Side-chain recognition between an antibody Fv and a PUA-like domain protein

Target, an rRNA small subunit methyltransferase F RNA-binding PUA-like domain-containing protein: MMTEKTRKALEYIEKRFGIGKEVFDGYVIIDNGDIWITTPEAAQLKLKAWKRKGIRLARVFKKGIKMTTAAMQIFSRYAVRNVVQLPDVASVKDFLAGRDIAIHNLEGIEEGQVIVKYGSDILGSALYRNGKLKNQIPKGRRIEI

Starting antibody Fv: VH: QVQLQESGPGLVKPSETLSLTCTVSGFSIKDNSLHWVRQAPGKGLEWLGVIFLARLISYNTPFTSRLTISVDTSKNQFSLKLSSVTAADTAVYYCARDTETPINHWGQGTLVTVSS VL: EIVLTQSPDFQSVTPKEKVTITCRASQSVLDYLHWYQQKPDQSPKLLIKHADELSSGIPSRFSGSGSGTDFTLTINSLEAEDAATYYCQQNYKPLLTFGQGTKLEIK

Structure prediction before any mutation:
Amino acid sequence: MMTEKTRKALEYIEKRFGIGKEVFDGYVIIDNGDIWITTPEAAQLKLKAWKRKGIRLARVFKKGIKMTTAAMQIFSRYAVRNVVQLPDVASVKDFLAGRDIAIHNLEGIEEGQVIVKYGSDILGSALYRNGKLKNQIPKGRRIEI
Amino acid sequence: QVQLQESGPGLVKPSETLSLTCTVSGFSIKDNSLHWVRQAPGKGLEWLGVIFLARLISYNTPFTSRLTISVDTSKNQFSLKLSSVTAADTAVYYCARDTETPINHWGQGTLVTVSS
Amino acid sequence: EIVLTQSPDFQSVTPKEKVTITCRASQSVLDYLHWYQQKPDQSPKLLIKHADELSSGIPSRFSGSGSGTDFTLTINSLEAEDAATYYCQQNYKPLLTFGQGTKLEIK
Repeated sequence: MMTEKTRKALEYIEKRFGIGKEVFDGYVIIDNGDIWITTPEAAQLKLKAWKRKGIRLARVFKKGIKMTTAAMQIFSRYAVRNVVQLPDVASVKDFLAGRDIAIHNLEGIEEGQVIVKYGSDILGSALYRNGKLKNQIPKGRRIEI
Repeated sequence: QVQLQESGPGLVKPSETLSLTCTVSGFSIKDNSLHWVRQAPGKGLEWLGVIFLARLISYNTPFTSRLTISVDTSKNQFSLKLSSVTAADTAVYYCARDTETPINHWGQGTLVTVSS
Repeated sequence: EIVLTQSPDFQSVTPKEKVTITCRASQSVLDYLHWYQQKPDQSPKLLIKHADELSSGIPSRFSGSGSGTDFTLTINSLEAEDAATYYCQQNYKPLLTFGQGTKLEIK
């Protein structure tokens, strides 16, 4: 049985990024404060083993829903909306190093969470606001210059 | 530089458990997607499963009852165990990495023979 | 459960000729269709990503095209070192699948 919070989280993800619900087939989604995704095996255990074998898919706040950076890292390959193309190699290097990118007037891109690409390569995620991509690449994946 | 290397026994008896380890360097398994793929002699590539971010696992459907993928983040290693093997499990086993692209780095592969 | 069917299974070809290999998906994979080359006793090597983008270091004689369900790998002016088995692979759905392979031999 899917809770209303879970429905809204999946609808946000689909509307925001075009990531359809079928992408999560084969996993179990659990409403436990935030929305979690785990394996069927882990979900059957009473000891909440599902947290150790899963990740937060989305966080639910008073003002809305955000897909977590871990979930975006796993599922961003399925995104077809709010995907930002970086213009040159210099910005790619800056972004991979964990720096923010100044970027303006992106057609068809809404403020909020975005996926960042160069060509066909997905580089990571960012928060797009006020002409800036605020970097959300995990520190362990950043490439130092 | 990204490197992946498979290790484990080359010969396994039928009904026993095949166990392989992939040791990686140049990246952290906690921040990557890591796959096992195998290839029976003279046959095509067969995807076995993936572990995302050292936590979330997906197995190919025929293997869900026999296959276990696990990690040791302190050693930057991930492992495969395949139980109840038969001759049909004889193959070269590859570990491989992707980072939101298609699989783009492969280990050299290790042949495992299941002999009765 | 997306099945990828390649054609042909095998082709014997003369150097300098154009070679075309097709891959048909059982349902749309958009442009999430990739091509790998595997030489004997070697690991697979990524040639083409996202239907038509050459991977780093791949010669320009290789090209890819298609979207949805029908995809083509083309080798213009085949060279002797191109003798290999070629696989298409999709990652549009969470369960990754490969085509059955196309073996190219040089006459």

Residues are numbered sequentially along each chain, not by an antibody convention. All structures and binding effects here are computed, and none is an experimental finding.

In the starting complex, heavy-chain CDR-H2 covers a largely nonpolar patch: F52 and L53 meet target helix residue I74, and L56 meets target Y27, I37 and T38. Heavy-chain D31 and E100 engage the basic target loop around R141. Light-chain K49, H50 and E53 gather around target S120 and D121, while light-chain Y32 lies against target R77. Each round mutates the parent, the best design so far.

1. For the heavy-chain L56M/I57E variant, binding is predicted to improve. Methionine keeps leucine's contacts with target Y27 and T38 and exchanges I37 for T39. Isoleucine only grazes the target, whereas the glutamate replacing it forms a salt bridge with target K53. This charge pair is a plausible source of the gain, although neither mutation is tested alone. The variant becomes the parent.

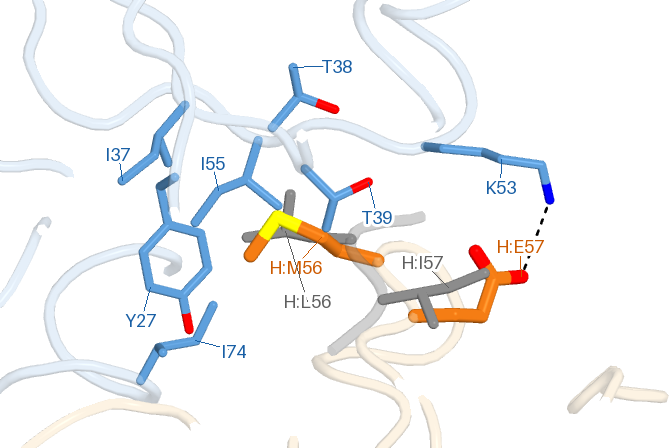
Heavy-chain L56M/I57E is shown near target Y27, T38, T39 and K53, with old side chains gray, new ones orange and target residues blue. Only one of the repeated predictions is pictured each time, with dashes for its possible hydrogen bonds; the discussion ignores those that don't recur across predictions.

2. If the parent undergoes heavy-chain T101N and light-chain K93I, the complex is expected to form about as readily. Asparagine loosens threonine's contact with target S120. Isoleucine gives up lysine's salt bridge to target D25, against which light-chain P94 now rests. Neither original contact appears essential, and the parent stays.

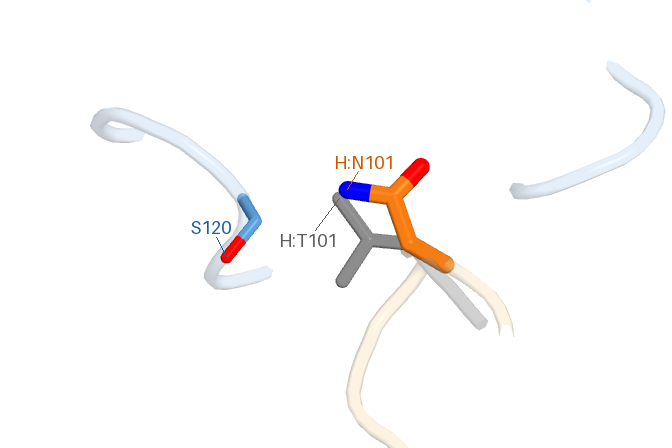
Heavy-chain T101N is shown beside target S120.

3. Once heavy-chain S33E/R55G is introduced, binding is expected to fall far below that of the parent, which is kept. Serine has no stable target contact, but arginine hydrogen-bonds to the target K51 backbone and lies along G54 and I55. The variant cannot be placed reliably, so the cause is uncertain. Loss of the long side chain, a more flexible loop and the added negative charge are all candidates.

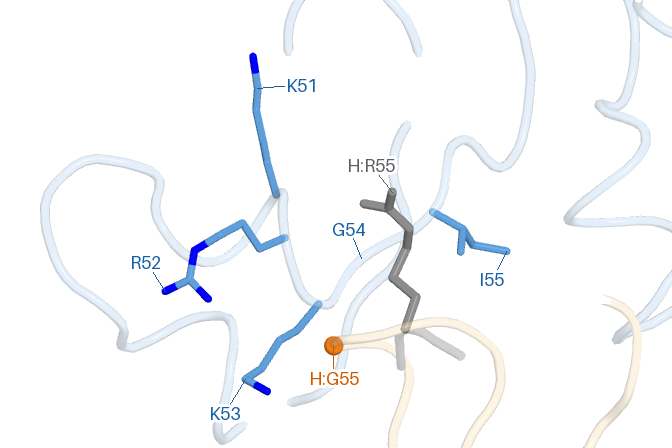
Heavy-chain R55G is overlaid on the parent's pose beside target K51 through I55.

4. Heavy-chain F52Y/R55G greatly weakens predicted binding. Tyrosine adds a hydroxyl to a ring that meets nonpolar target I74, and glycine again removes the arginine side chain. No dependable pose emerges, and the parent stays. Two large losses sharing R55G suggest that the arginine matters, though the accompanying mutations may also do harm.

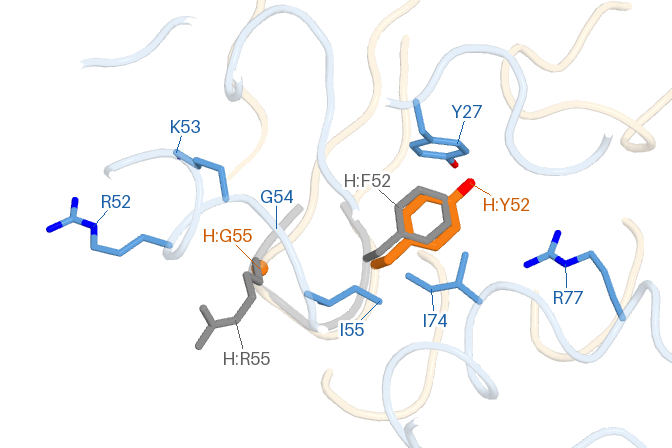
Heavy-chain F52Y/R55G is shown with target residues including R52, G54, I55 and I74.

5. The predicted outcome for heavy-chain S58H with light-chain Y32D is a large loss of affinity. In the parent, the serine merely brushes target T39, while the tyrosine rests on target Y78 and hydrogen-bonds to its backbone. Aspartate replaces that broad ring with a short, charged group, but without a reliable pose the two effects cannot be separated. The parent is retained.

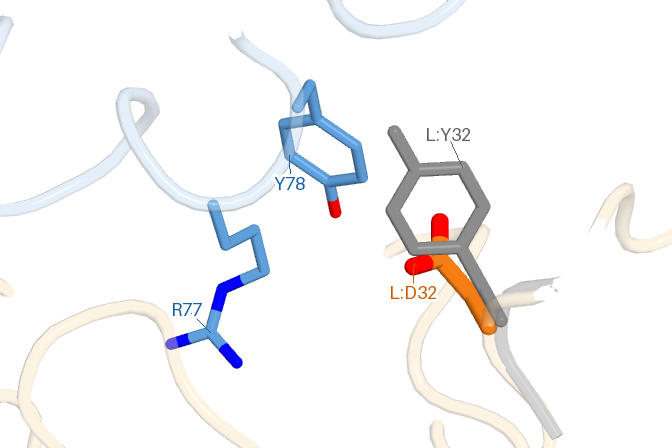
Light-chain Y32D is overlaid on the parent's pose beside target R77 and Y78.

6. Binding with heavy-chain Y59S/R97Y is predicted to worsen sharply. Serine turns a marginal contact with target E41 into hydrogen bonds, while position 97 loses its faint contact with target D121. Elsewhere, two salt bridges disappear: heavy-chain E57 to target K53, and heavy-chain D98 to target R77. These losses may outweigh the local gain. Neither mutation is kept.

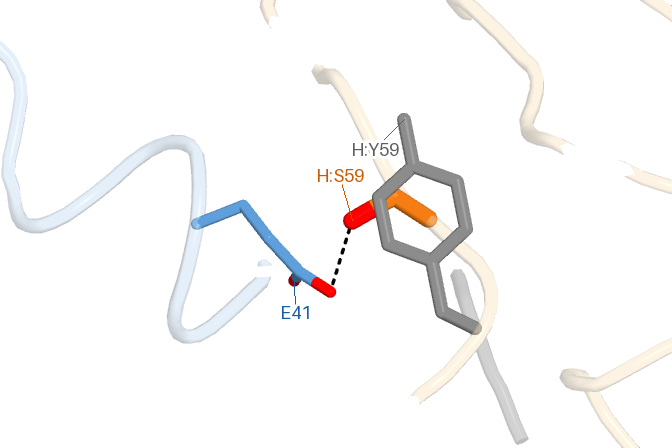
Heavy-chain Y59S is shown beside target E41.

7. For the light-chain Y32N/N91G variant, modelled binding deteriorates. Asparagine scarcely reaches target Y78, losing tyrosine's packing and hydrogen bond. Position 91 still bonds to target Y78 through its own backbone, which needs no side chain. Reduced packing or glycine's flexibility could account for the decline, and the parent stands.

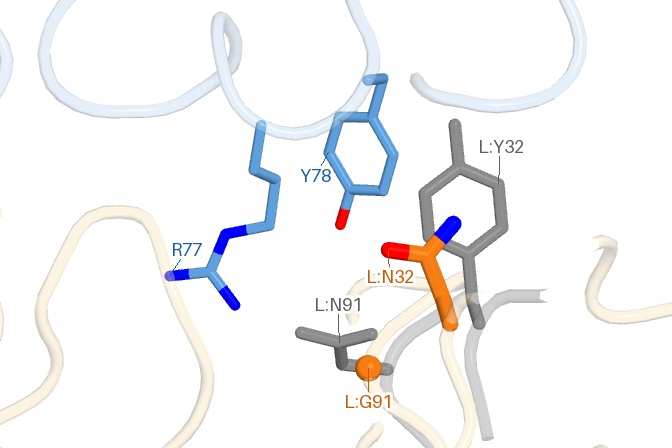
Light-chain Y32N/N91G is shown near target R77 and Y78.

8. If the parent acquires light-chain Y32Q/P94V, the complex is predicted to form about as readily. Glutamine loses the contacts with target Y78 and only skims R77, while valine takes over proline's packing against target Y27. Light-chain H50 and N91 gain hydrogen bonds to target S120 and R77, respectively, perhaps offsetting the lost ring and a broken salt bridge between heavy-chain D98 and target R77. The tyrosine thus seems replaceable in some settings, but the parent stays.

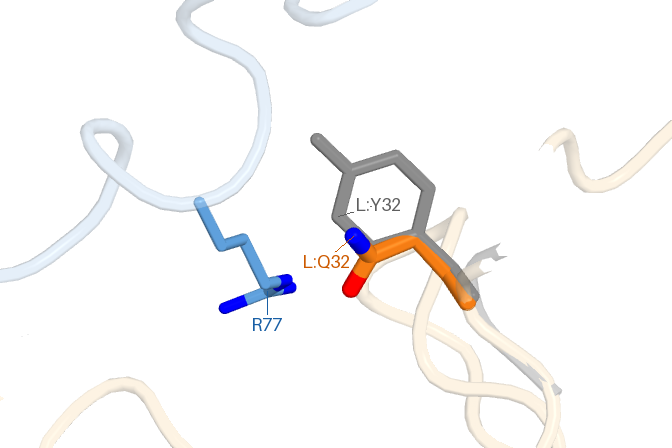
Light-chain Y32Q is shown near target R77, with the parent overlaid on the new pose.

9. With heavy-chain L53T/T99Y in place, binding is expected to decrease relative to the parent. The smaller, more polar threonine gives up leucine's packing against target A70, Q73 and I74. At position 99, tyrosine contacts target R141 but forfeits hydrogen bonds to target R77 and S120. Either loss could matter, and both mutations are discarded.

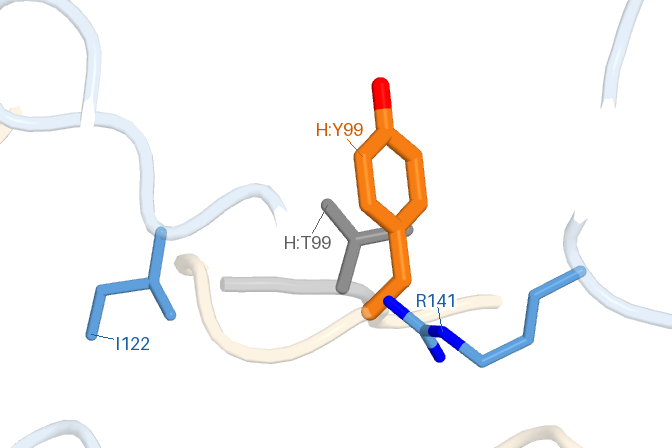
Heavy-chain T99Y is shown near target I122 and R141, with the parent overlaid on the new pose.

10. Heavy-chain L53I/P102Y strengthens predicted binding. Isoleucine keeps target I74 and trades A70 and Q73 for I55, placing its branched hydrocarbon against two others. Proline has no lasting target contact, whereas tyrosine reaches target D121 with a hydrogen bond. Both changes suit their surroundings, so neither can take sole credit. This variant becomes the parent.

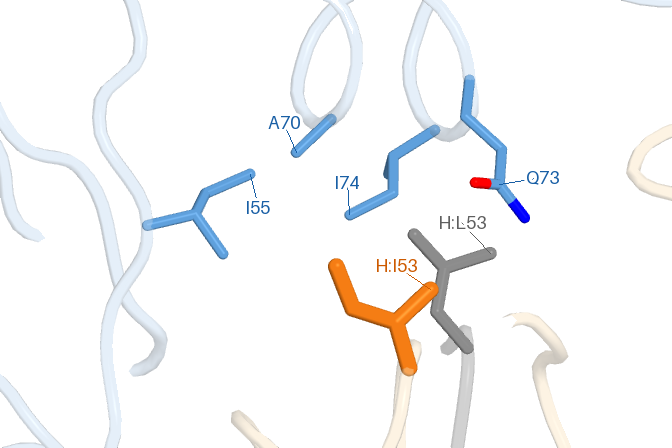
Heavy-chain L53I is shown among target I55, A70, Q73 and I74.

11. For heavy-chain R97Q/T101V, the predicted outcome is a steep loss of affinity. In the current parent, the arginine lies against target R142 and hydrogen-bonds to its backbone, but glutamine does neither. Valine preserves threonine's packing against target I122. The contacts point toward position 97, although losing threonine's hydroxyl may also count. The parent is retained.

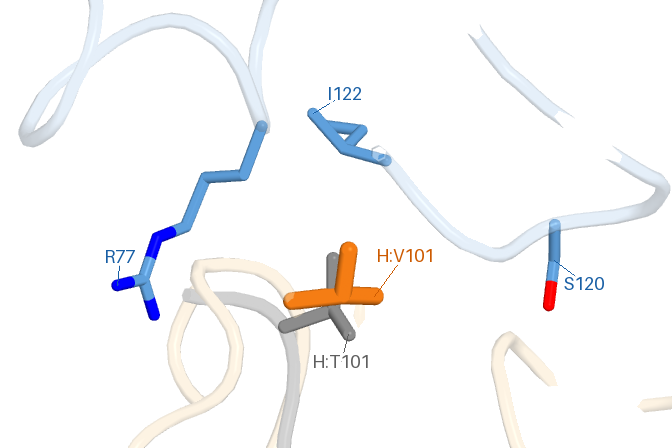
Heavy-chain T101V is shown near target R77, S120 and I122.

12. Binding with heavy-chain D31N/D98E is expected to hold roughly level. Asparagine hydrogen-bonds to target Q73 but loses aspartate's contacts with target P138, G140 and R141. The longer glutamate at position 98 turns a slight contact with target R77 into a salt bridge. The pose shifts, and gains and losses appear to balance. The parent stays.

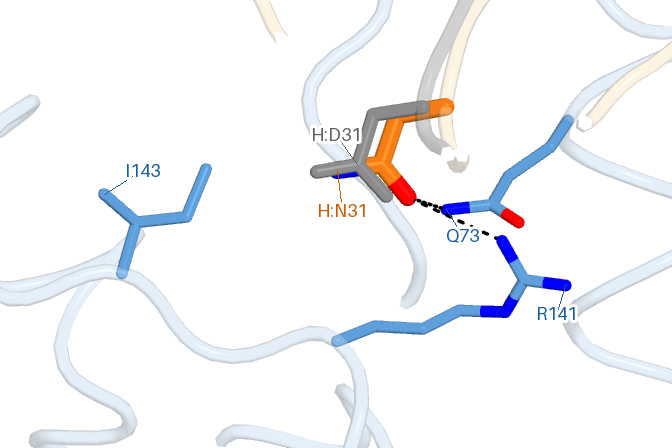
Heavy-chain D31N is shown near target Q73, R141 and I143, with the parent overlaid on the new pose.

13. For the heavy-chain E100R/T101Y variant, computed binding deteriorates severely. Glutamate forms a salt bridge with target R141 and hydrogen bonds with Q73 and R77, whereas arginine only lies against target D121. Tyrosine keeps the contact with target I122 and adds hydrogen bonds to M72, Q73 and S76. However, heavy-chain S28 and R97 lose their hydrogen bonds to target G140 and R142. The charge reversal plausibly loosens the hold on this basic loop, and the variant is dropped.

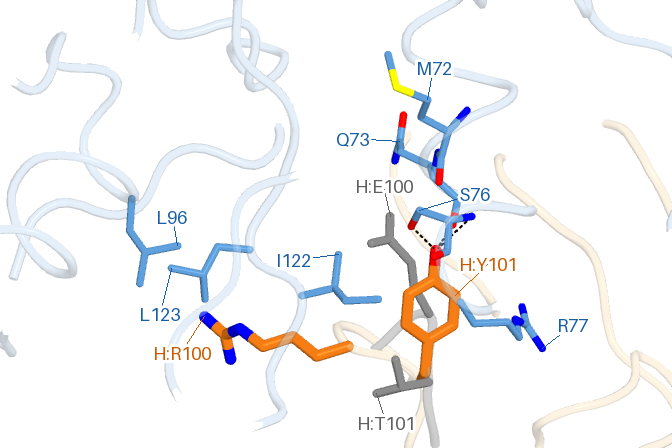
Heavy-chain E100R/T101Y is shown with target residues including M72, Q73, S76, R77 and I122.

14. If the parent undergoes heavy-chain D31V/S58H, the complex is predicted to form less readily. Valine touches target Q73 but lacks aspartate's hydrogen bonds and loop contacts, while histidine gains packing against target Y27 and T39. The pose shifts, separating heavy-chain S28 from target G140 and bringing heavy-chain R55 near the like-charged target R141. Lost hydrogen bonds and repulsion may outweigh the new contacts. The parent stands.

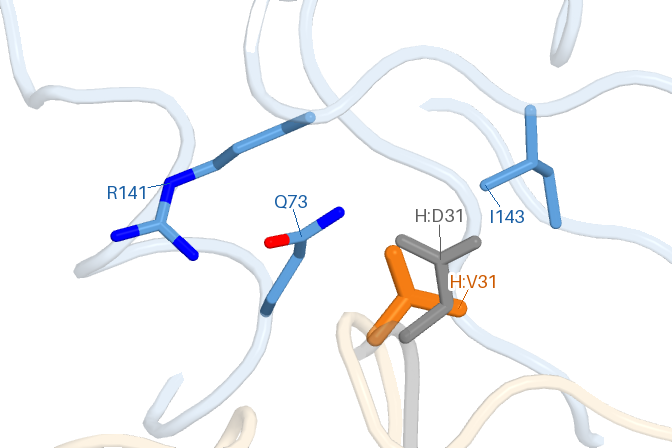
Heavy-chain D31V is shown near target Q73, R141 and I143, with the parent overlaid on the new pose.

The best design comes from round 10 and carries heavy-chain L53I/L56M/I57E/P102Y with an unchanged light chain. It is predicted to bind better than the start, and its interface is modelled with moderate confidence.

Final design: VH: QVQLQESGPGLVKPSETLSLTCTVSGFSIKDNSLHWVRQAPGKGLEWLGVIFIARMESYNTPFTSRLTISVDTSKNQFSLKLSSVTAADTAVYYCARDTETYINHWGQGTLVTVSS VL: EIVLTQSPDFQSVTPKEKVTITCRASQSVLDYLHWYQQKPDQSPKLLIKHADELSSGIPSRFSGSGSGTDFTLTINSLEAEDAATYYCQQNYKPLLTFGQGTKLEIK

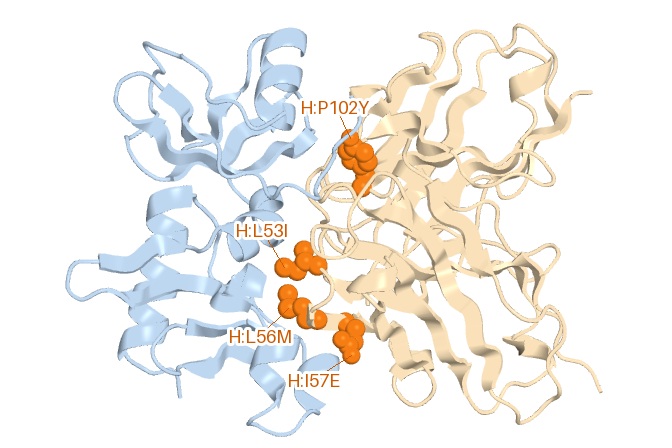
The final complex is shown with the target pale blue, the binder pale orange and side chains that differ from the start as orange spheres.

Against this target, the predictions favor a nonpolar CDR-H2 center with polar anchors around it. Heavy-chain F52 and I53 together cover target I74 and I55, and heavy-chain M56 lies on target T38 and T39. Beside them, the preferred heavy-chain residues are an acid at 57, facing target K53, and an arginine at 55, bonding to the target backbone. In CDR-H3, the models favor R97 against target R142, acidic E100 against target R141, and a long hydrogen-bonding side chain such as Y102 toward target D121.

Heavy-chain 31 fares best when polar, and light-chain 32 as tyrosine or, alongside light-chain P94V, glutamine. The heavy-chain changes to avoid are glycine at 55, a small polar residue at 53, loss of arginine at 97 and a positive charge at 100. Because the mutations come in pairs, each preference remains an inference. More broadly, the predictions favor adding contacts at underused positions while the existing anchors stay in place.